Reading the interface of a minibinder for a MazEF toxin

The target is the mRNA-degrading endonuclease toxin of a MazEF toxin-antitoxin module from Planomonospora. Its site consists mostly of strands and loops, with exposed backbone and hydrophobic side chains bordered by charged residues.

Target sequence: MTGPAPRFGDVWTIKHSLVLPPEPRLIVSADDFNEEFRVILTARIKDVDLPEDELTEPIRGYGAALLYMIEWLPRTALHELVTAVPADRHDLLGQRLRLAFGP

Starting sequence of the 76-residue minibinder: SDERRFYARVYRRLHRRFARRVREQARREGRSPADVAEELVEAGLFQRIQARLFQLLAENPGISIDEALERAFAET

Co-folded model of the target and the binder:
């Protein structure tokens, strides 16, 4: 069962969430990684009004993604694309992720 | 801020340690790391280790991140 691979900056819900409403996740792994490896790295999103800083990405309509709370998920755990980080924010998001998780 | 930086360190080390487990298993089994990662993640191993790690950190003030990680990986 496959659909199009998730893309960096996408926001997806997950299948079989243990919490209701299902918590959305921000895709933080690169597009070619998502295509090739069938696992993805996702950041948790909290429905809170947090000030933007080097550890957050605002997600309009959902709150803030916490760039330090990243989990490995199988691609098959993703359910529905619900929004995305605007393309003009992708460079900043990538920079913040590299600072949080870089070597 | 200090709490968030602590969590960032914990997650970074968790990811490095999980990646190490994946590479070690792939080498041992003659498989690609990508296939092993997919198998282990689909089996829920990352989530179980993560949950155990945070339980150990909460229950043992003063435990190092590395010690909690090794215990979580050994028990899971």
């Amino acid at each position: 069962m496959t659909g199009p691979a998730p893309r960096f900056g996408d926001v997806w819900t997950i299948k079989h969430s243990l919490v209701l409403p299902p918590e959305p996740r921000l895709i933080v792994s690169a597009d070619d990684f998502n295509e090739e490896f069938r696992v993805i790295l996702t950041a948790r999103i909290k429905d809170v009004d947090l000030p933007e800083d080097e550890l957050t990405e605002p997600i309009r309509g959902y709150g803030a993604a916490l760039l330090y709370m990243i989990e490995w998920l199988p691609r098959t755990a993703l359910h529905e694309l619900v929004t995305a980080v605007p393309a003009d924010r992708h460079d900043l998001l990538g920079q913040r992720l590299r600072l949080a998780f870089g070597p | 801020s200090d709490e968030r930086r602590f969590y960032a360190r914990v997650y970074r080390r968790l990811h490095r340690r999980f990646a190490r487990r994946v590479r070690e298993q792939a080498r041992r089994e003659g498989r690609s790391p990508a296939d092993v990662a997919e198998e282990l993640v689909e089996a829920g191993l990352f989530q179980r280790i993560q949950a155990r790690l945070f339980q150990l950190l909460a229950e043992n003030p003063g435990i190092s991140i590395d010690e909690a990680l090794e215990r979580a990986f050994a028990e899971t």

The center of the site is the target strand running from I70 to P74. On one side lie target Y68, M69 and F101 and a loop carrying D53, E54 and L55. On the other lie target F37, R38 and V39. All structures here, and all gains, losses and neutral effects, are computational estimates rather than measurements.

The starting binder reaches this surface with three helices. On helix 1, R4 forms a salt bridge with target D53, while Y7, A8 and Y11 gather around target Y68. Binder H15 hydrogen bonds to target W72 and to the backbone of target I70. Helix 2 brings A34, E38, V41 and E42 against the surface between target F37 and P74. Helix 3 meets target E71 and W72 through binder F46, Q47 and Q50. Each design is made from, and compared with, the best one so far, called the reference.

The first design carries Q47E, on helix 3. Versus the reference, it is predicted to bind about equally well. The glutamine hydrogen bonds to the backbone of target W72, whereas the glutamate, whose charged side chain cannot donate a hydrogen bond, finds no lasting partner. That bond therefore seems to contribute little, and the starting design remains the reference.

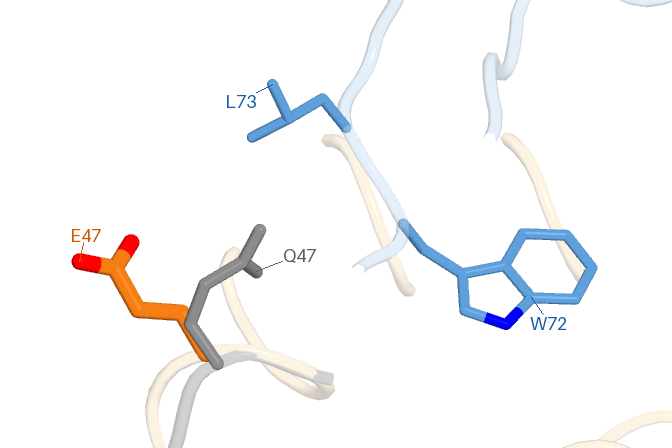
Q47E beside target W72 and L73, with the old side chain in gray, the new one in orange and target residues in blue. Dashes in these pictures mark polar contacts in a single prediction; the text follows the consensus of the predictions, so the two can differ.

Next comes R4F/A8V/Y11I, all on helix 1. Think of this set as a downgrade to predicted binding. In the reference, all three positions touch target Y68, with binder R4 also reaching target D53 and L55, and binder Y11 reaching target M69 and F101. The variant cannot be placed reliably on the target, so its contacts are unknown. Losing the salt bridge is one plausible cost, but the substitutions cannot be judged separately.

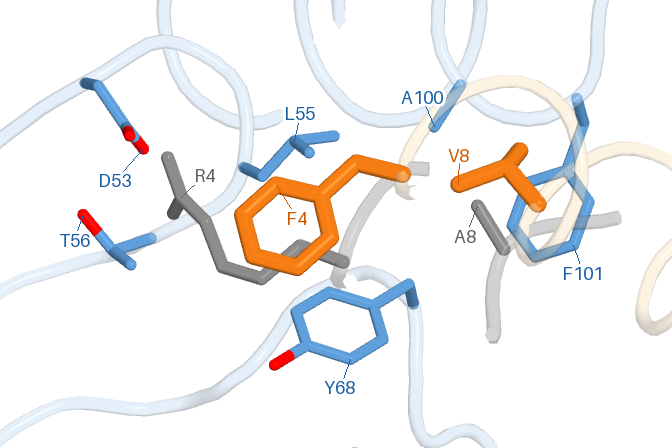
R4F and A8V near target D53, L55, Y68 and F101.

Introducing R4L/R16L/F18M into helix 1 decreases the binder's predicted affinity. The design removes the charge facing target D53, an arginine that only grazes target G102 and P103, and the aromatic ring resting on target W72. No dependable model of the complex emerges. Both this design and the previous one lack R4, which is suggestive but does not isolate its role.

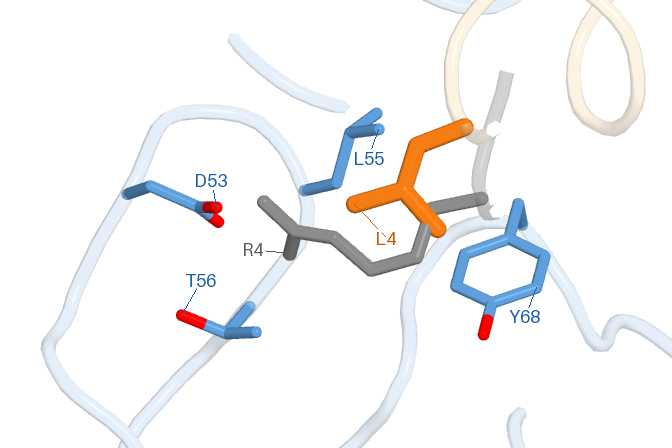
R4L near target D53, L55, T56 and Y68.

Y11F/V41A/Q47L changes a residue on each of the three helices, and makes the binder bind worse in the prediction. Binder V41 normally nestles among target V39, W72, L73 and P74, a hydrophobic patch that alanine would fill less well. The other substitutions remove the hydroxyl of binder Y11 and the amide of binder Q47. With the variant's position on the target uncertain, any of these could be responsible.

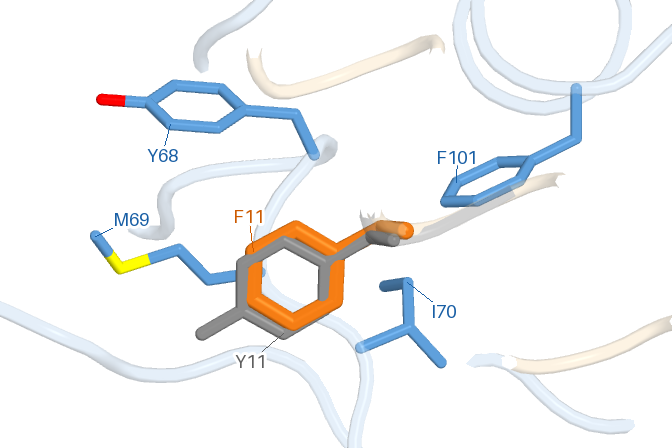
Y11F near target Y68, M69, I70 and F101.

F18Y, on helix 1, basically leaves predicted binding where it is. Either ring lies against target W72, and the added hydroxyl gains no hydrogen bond to the target. Binder E38 loses its contact with target V39 at no evident net cost. The reference keeps its phenylalanine.

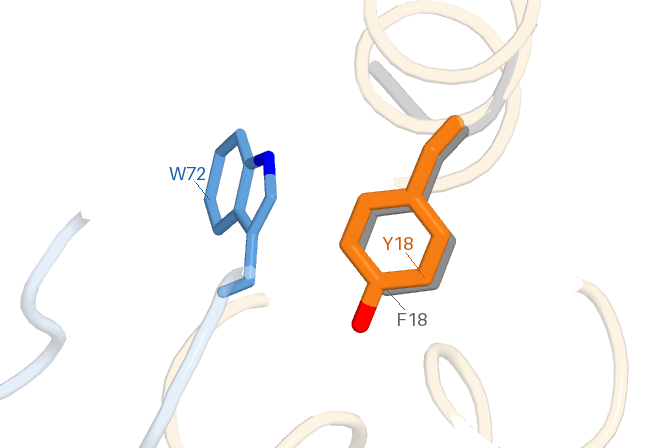
F18Y beside target W72.

The next design is Y11Q, on helix 1. Versus the reference, it is predicted to bind far better. The tyrosine lies against target Y68, M69 and F101, while the smaller, polar glutamine retains only the F101 contact. Elsewhere, binder D35 gains a salt bridge with target R38, binder E38 leaves target V39, and binder Q50 loses its hydrogen bond to target E71. Removing the ring may let the binder settle differently, although these contacts do not readily explain so large a gain. Y11Q is carried forward in the new reference.

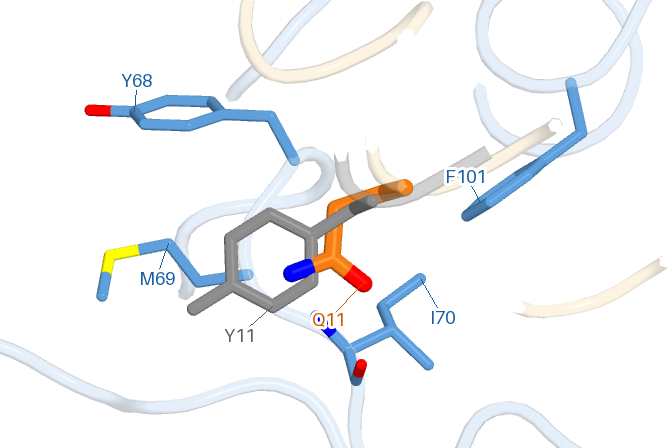
Y11Q among target Y68, M69, I70 and F101.

One position along helix 1 comes R12F. Think of it as a large downgrade to modelled binding. The arginine rests against target F101, so an aromatic replacement might seem a natural partner, yet the variant has no well-defined placement on the target. A rigid ring may fit poorly where a flexible chain can bend, but there are no new contacts to confirm this.

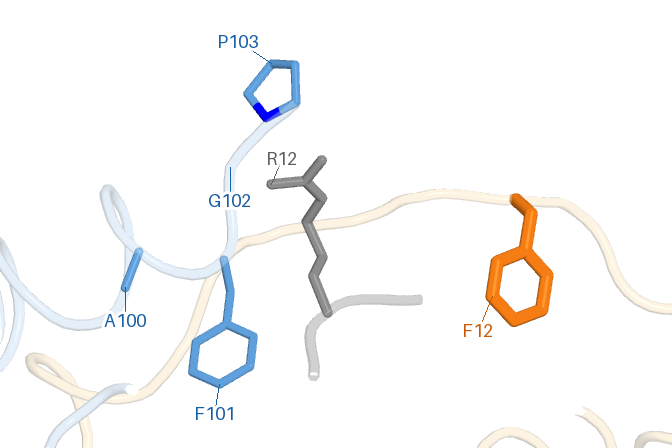
R12F, laid onto the earlier design's pose, near target A100, F101, G102 and P103.

Introducing A8G/E42F/Q47L greatly decreases the computed affinity. In this reference, binder A8 only brushes target Y68 and A100, binder E42 leans on target P74, and binder Q47 just reaches target L73. The prediction does not settle on a trustworthy complex. Glycine tends to destabilize helices, and the other substitutions trade polar groups for hydrophobic ones, so there are several possible causes.

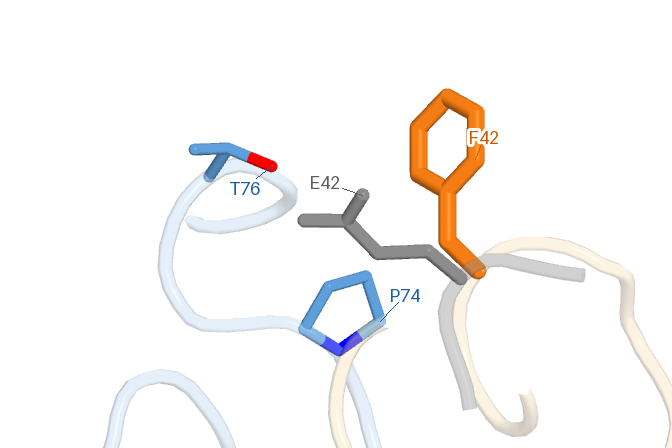
E42F beside target P74 and T76.

F46Y adds a hydroxyl on helix 3, and is predicted to make the binder bind far worse. The ring still lies against target E71 and W72, and the tyrosine gains a hydrogen bond to the backbone of target I70. However, binder H15 loses its own bond to that backbone, along with its packing against target I70 and E71. The hydroxyl appears to displace the histidine. A new hydrogen bond can be a poor trade when it takes a neighbor's partner.

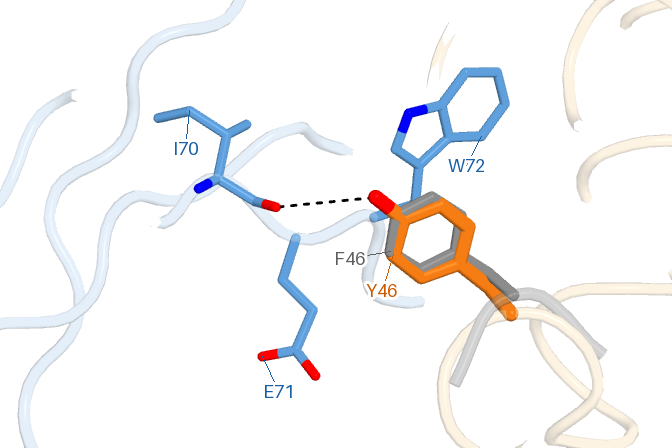
F46Y alongside target I70, E71 and W72.

Basically, E42Q on helix 2 pushes predicted binding neither up nor down. Glutamate and glutamine have nearly the same shape, and both rest on target P74. The negative charge seems dispensable in this background, and the reference stays as it is.

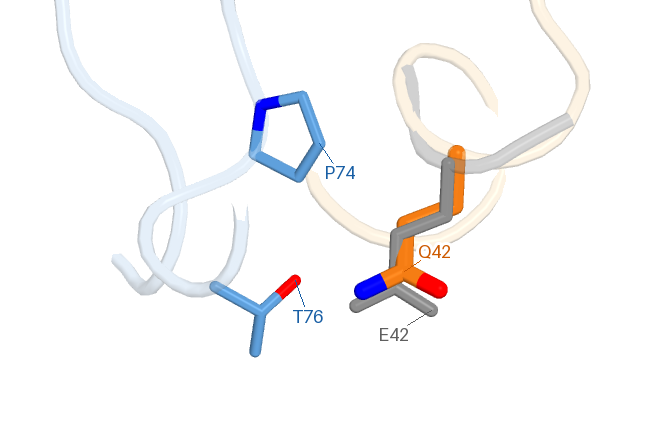
E42Q beside target P74 and T76.

Versus the reference, Q47I is expected to bind far worse. The glutamine has only a glancing contact with target L73. Isoleucine instead sits against target E71, and binder H15 loses its contact with that residue. Since glutamate is tolerated here in the starting design, the problem may be a branched hydrophobic side chain in a spot that suits a flexible polar one.

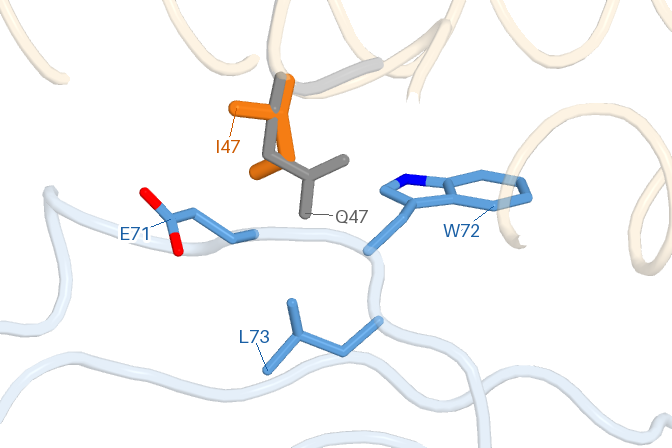
Q47I alongside target E71, W72 and L73.

The following design combines R4L/Q11Y/Q50H. Think of it as a major downgrade to predicted binding. It removes the salt bridge to target D53, restores the tyrosine near target F101, and replaces a helix 3 glutamine that lightly touches target I70 and E71. The modelled arrangement is too uncertain to read. Reversing Y11Q could account for much of the loss, though this design cannot apportion it.

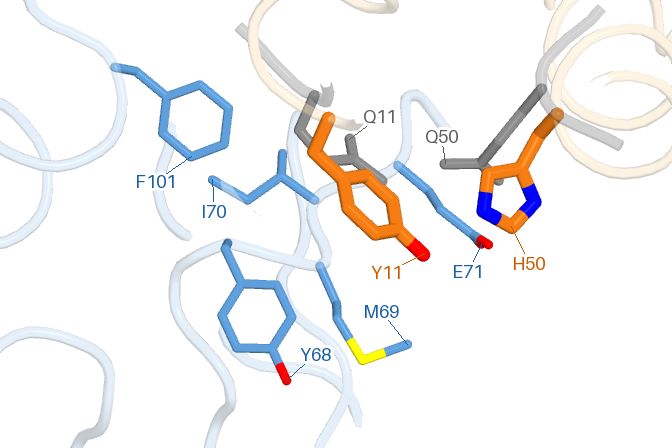
Q11Y and Q50H near target Y68, M69, I70, E71 and F101.

Introducing R5Y into helix 1 increases the binder's predicted affinity. The arginine forms a salt bridge with target E54. Tyrosine keeps that partner through a hydrogen bond and adds packing against target E54 and L55. This loop places an acid beside a hydrophobic residue, which plausibly suits a ring tipped with a hydroxyl. The reference now carries R5Y/Y11Q.

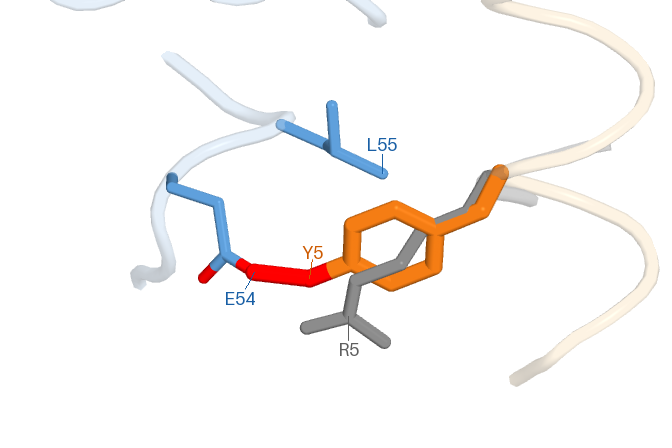
R5Y beside target E54 and L55.

Q11Y, now tried alone, makes the binder bind far worse by the computed estimate. In this reference the glutamine touches target Y68 and F101. The tyrosine lies against target M69 and I70 instead, with no hydrogen bond of its own to the target, while binder Q50 regains its bond to target E71. The result agrees with the earlier Y11Q design: in these surroundings glutamine is favored, and it stays.

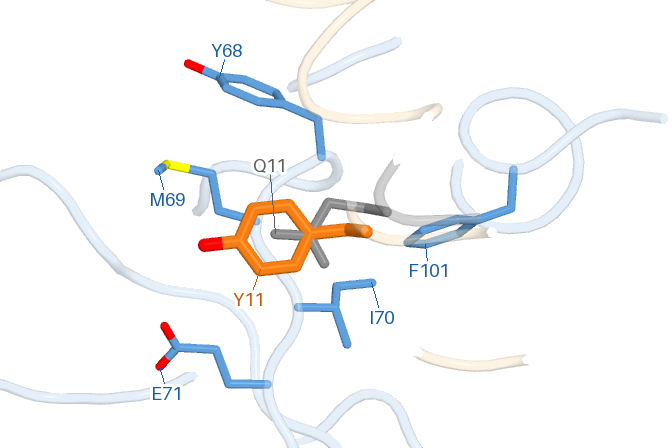
Q11Y among target Y68, M69, I70, E71 and F101.

The next design is Q11Y/Q25R/F46W. Basically, this combination pushes predicted binding upward. Binder Y11 now lies along target Y68, M69, I70 and E71 and hydrogen bonds to that glutamate. Binder W46 covers target E71 and W72, as the phenylalanine does, but with a larger ring system. Position 25 has no persistent target contact before or after. Binder Y7 gains target M69, and binder E38 gains target V39 and a hydrogen bond to the backbone of target R38. Some packing is lost, between binder Y5 and target E54, binder R12 and target F101, and binder H15 and target E71.

The same tyrosine that is costly alone thus belongs to a favorable combination. Tryptophan may reshape the fit around target E71 so that the tyrosine finds a partner, but a contribution from binder R25 cannot be excluded. All three substitutions enter the reference.

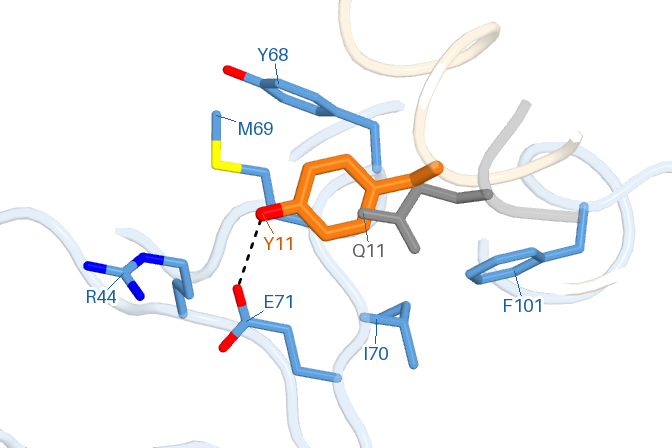
Q11Y with target R44, Y68, M69, I70, E71 and F101.

Versus this reference, W46L is predicted to bind far worse. Leucine still reaches target W72 but no longer covers target E71. Binder Y7 also loses target Y68 and M69, and binder H15 loses target F101. New contacts from binder R12, H15 and V41 evidently do not compensate. This single substitution shows that position 46 matters in the current background, perhaps because a broad ring helps seat helix 1 as well as helix 3.

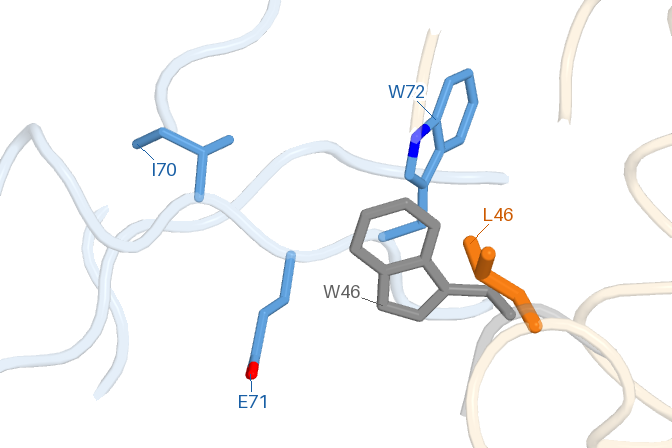
W46L alongside target I70, E71 and W72.

Back on helix 1, think of H15T as a steep downgrade to expected binding. The histidine hydrogen bonds to the backbone of target I70 and rests against target I70 and F101. Threonine touches target W72 instead, and is probably too short to make that bond. Binder Y11 also loses its hold on target E71, and binder Y7 leaves target M69, despite added packing by binder Y5, R12 and A37. As with F46Y, losing the histidine's backbone bond accompanies a large penalty.

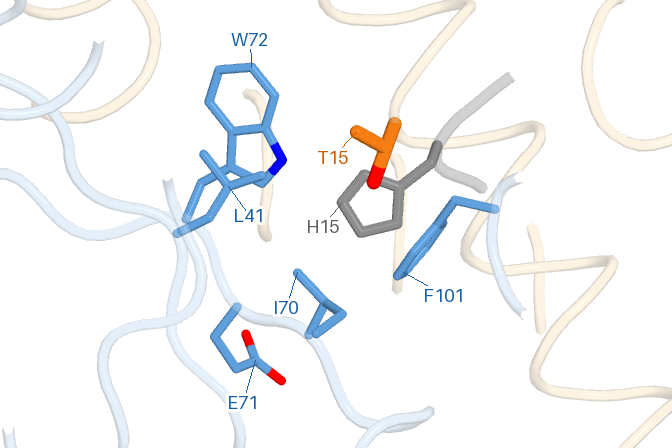
H15T among target L41, I70, E71, W72 and F101.

Introducing Q50M into helix 3 decreases the modelled affinity. Methionine preserves the packing against target E71 but cannot replace the glutamine's hydrogen bond to it. That bond appears useful in this background, although the earlier Y11Q design improves while losing it. The reference keeps Q50.

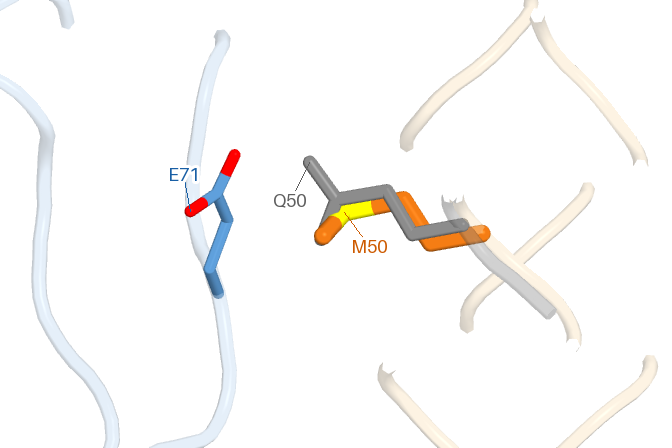
Q50M beside target E71.

Y5F/H15V/E38Y spans helices 1 and 2, and is predicted to make the binder bind far worse. Each substitution removes a polar group that has a partner: the hydroxyl bonded to target E54, the imidazole bonded to the backbone of target I70, and the carboxylate engaging both the side chain and backbone of target R38. No reliable bound structure is obtained. Given H15T, losing the histidine might be enough, so the separate costs of Y5F and E38Y remain unknown.

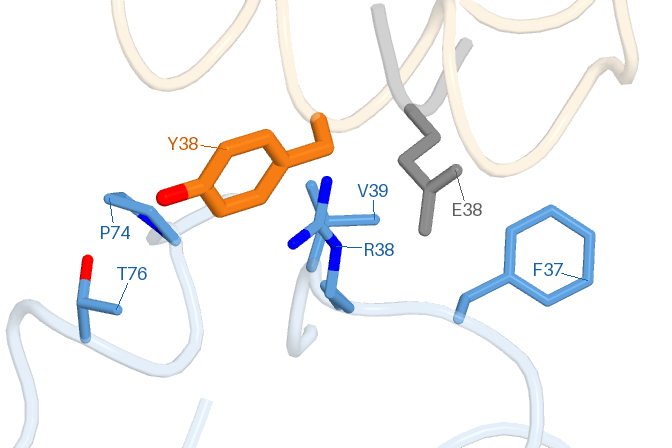
E38Y near target F37, R38, V39 and P74.

The best design overall is the one produced by Q11Y/Q25R/F46W. Because position 11 returns to tyrosine, it differs from the start by R5Y/Q25R/F46W. It is predicted to bind far better than the starting design, and its interface is modelled with confidence.

Final sequence: SDERYFYARVYRRLHRRFARRVRERARREGRSPADVAEELVEAGLWQRIQARLFQLLAENPGISIDEALERAFAET

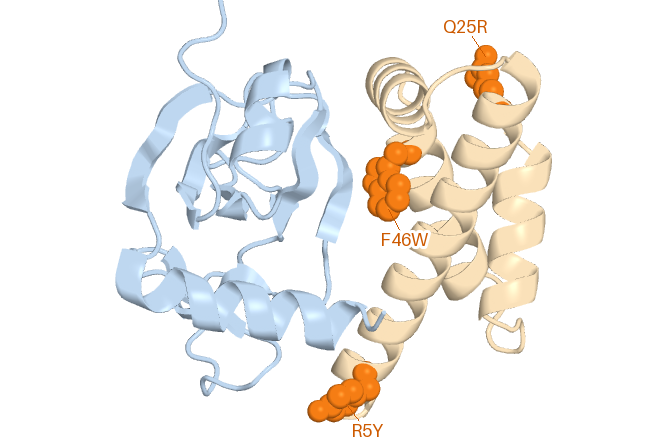
The whole final complex, with the target in pale blue, the binder in pale orange and the side chains of R5Y/Q25R/F46W as orange spheres.

The predictions favor a binder that covers the target's I70 to W72 strand with rings while satisfying its polar groups. That means histidine at binder position 15 for the backbone of target I70, tryptophan at 46 over target E71 and W72, and glutamine at 50 to hydrogen bond to target E71. Binder position 11 depends on its company: glutamine is favored with Q25 and F46, while tyrosine works with R25 and W46. Either phenylalanine or tyrosine serves at binder position 18.

At the target's acidic loop, the predictions favor tyrosine at binder position 5, beside the R4 salt bridge to target D53. Across the site, binder E38 and E42 pair with target R38, and binder V41 fills the neighboring hydrophobic patch. The case for binder R4, E38 and V41 rests on contacts and combined substitutions, so it is less certain, and glutamine is tolerated at 42 in an earlier background. The changes to avoid are shortening binder H15, putting tyrosine or leucine at 46, and replacing the polar side chains at 12, 47 or 50 with hydrophobic ones.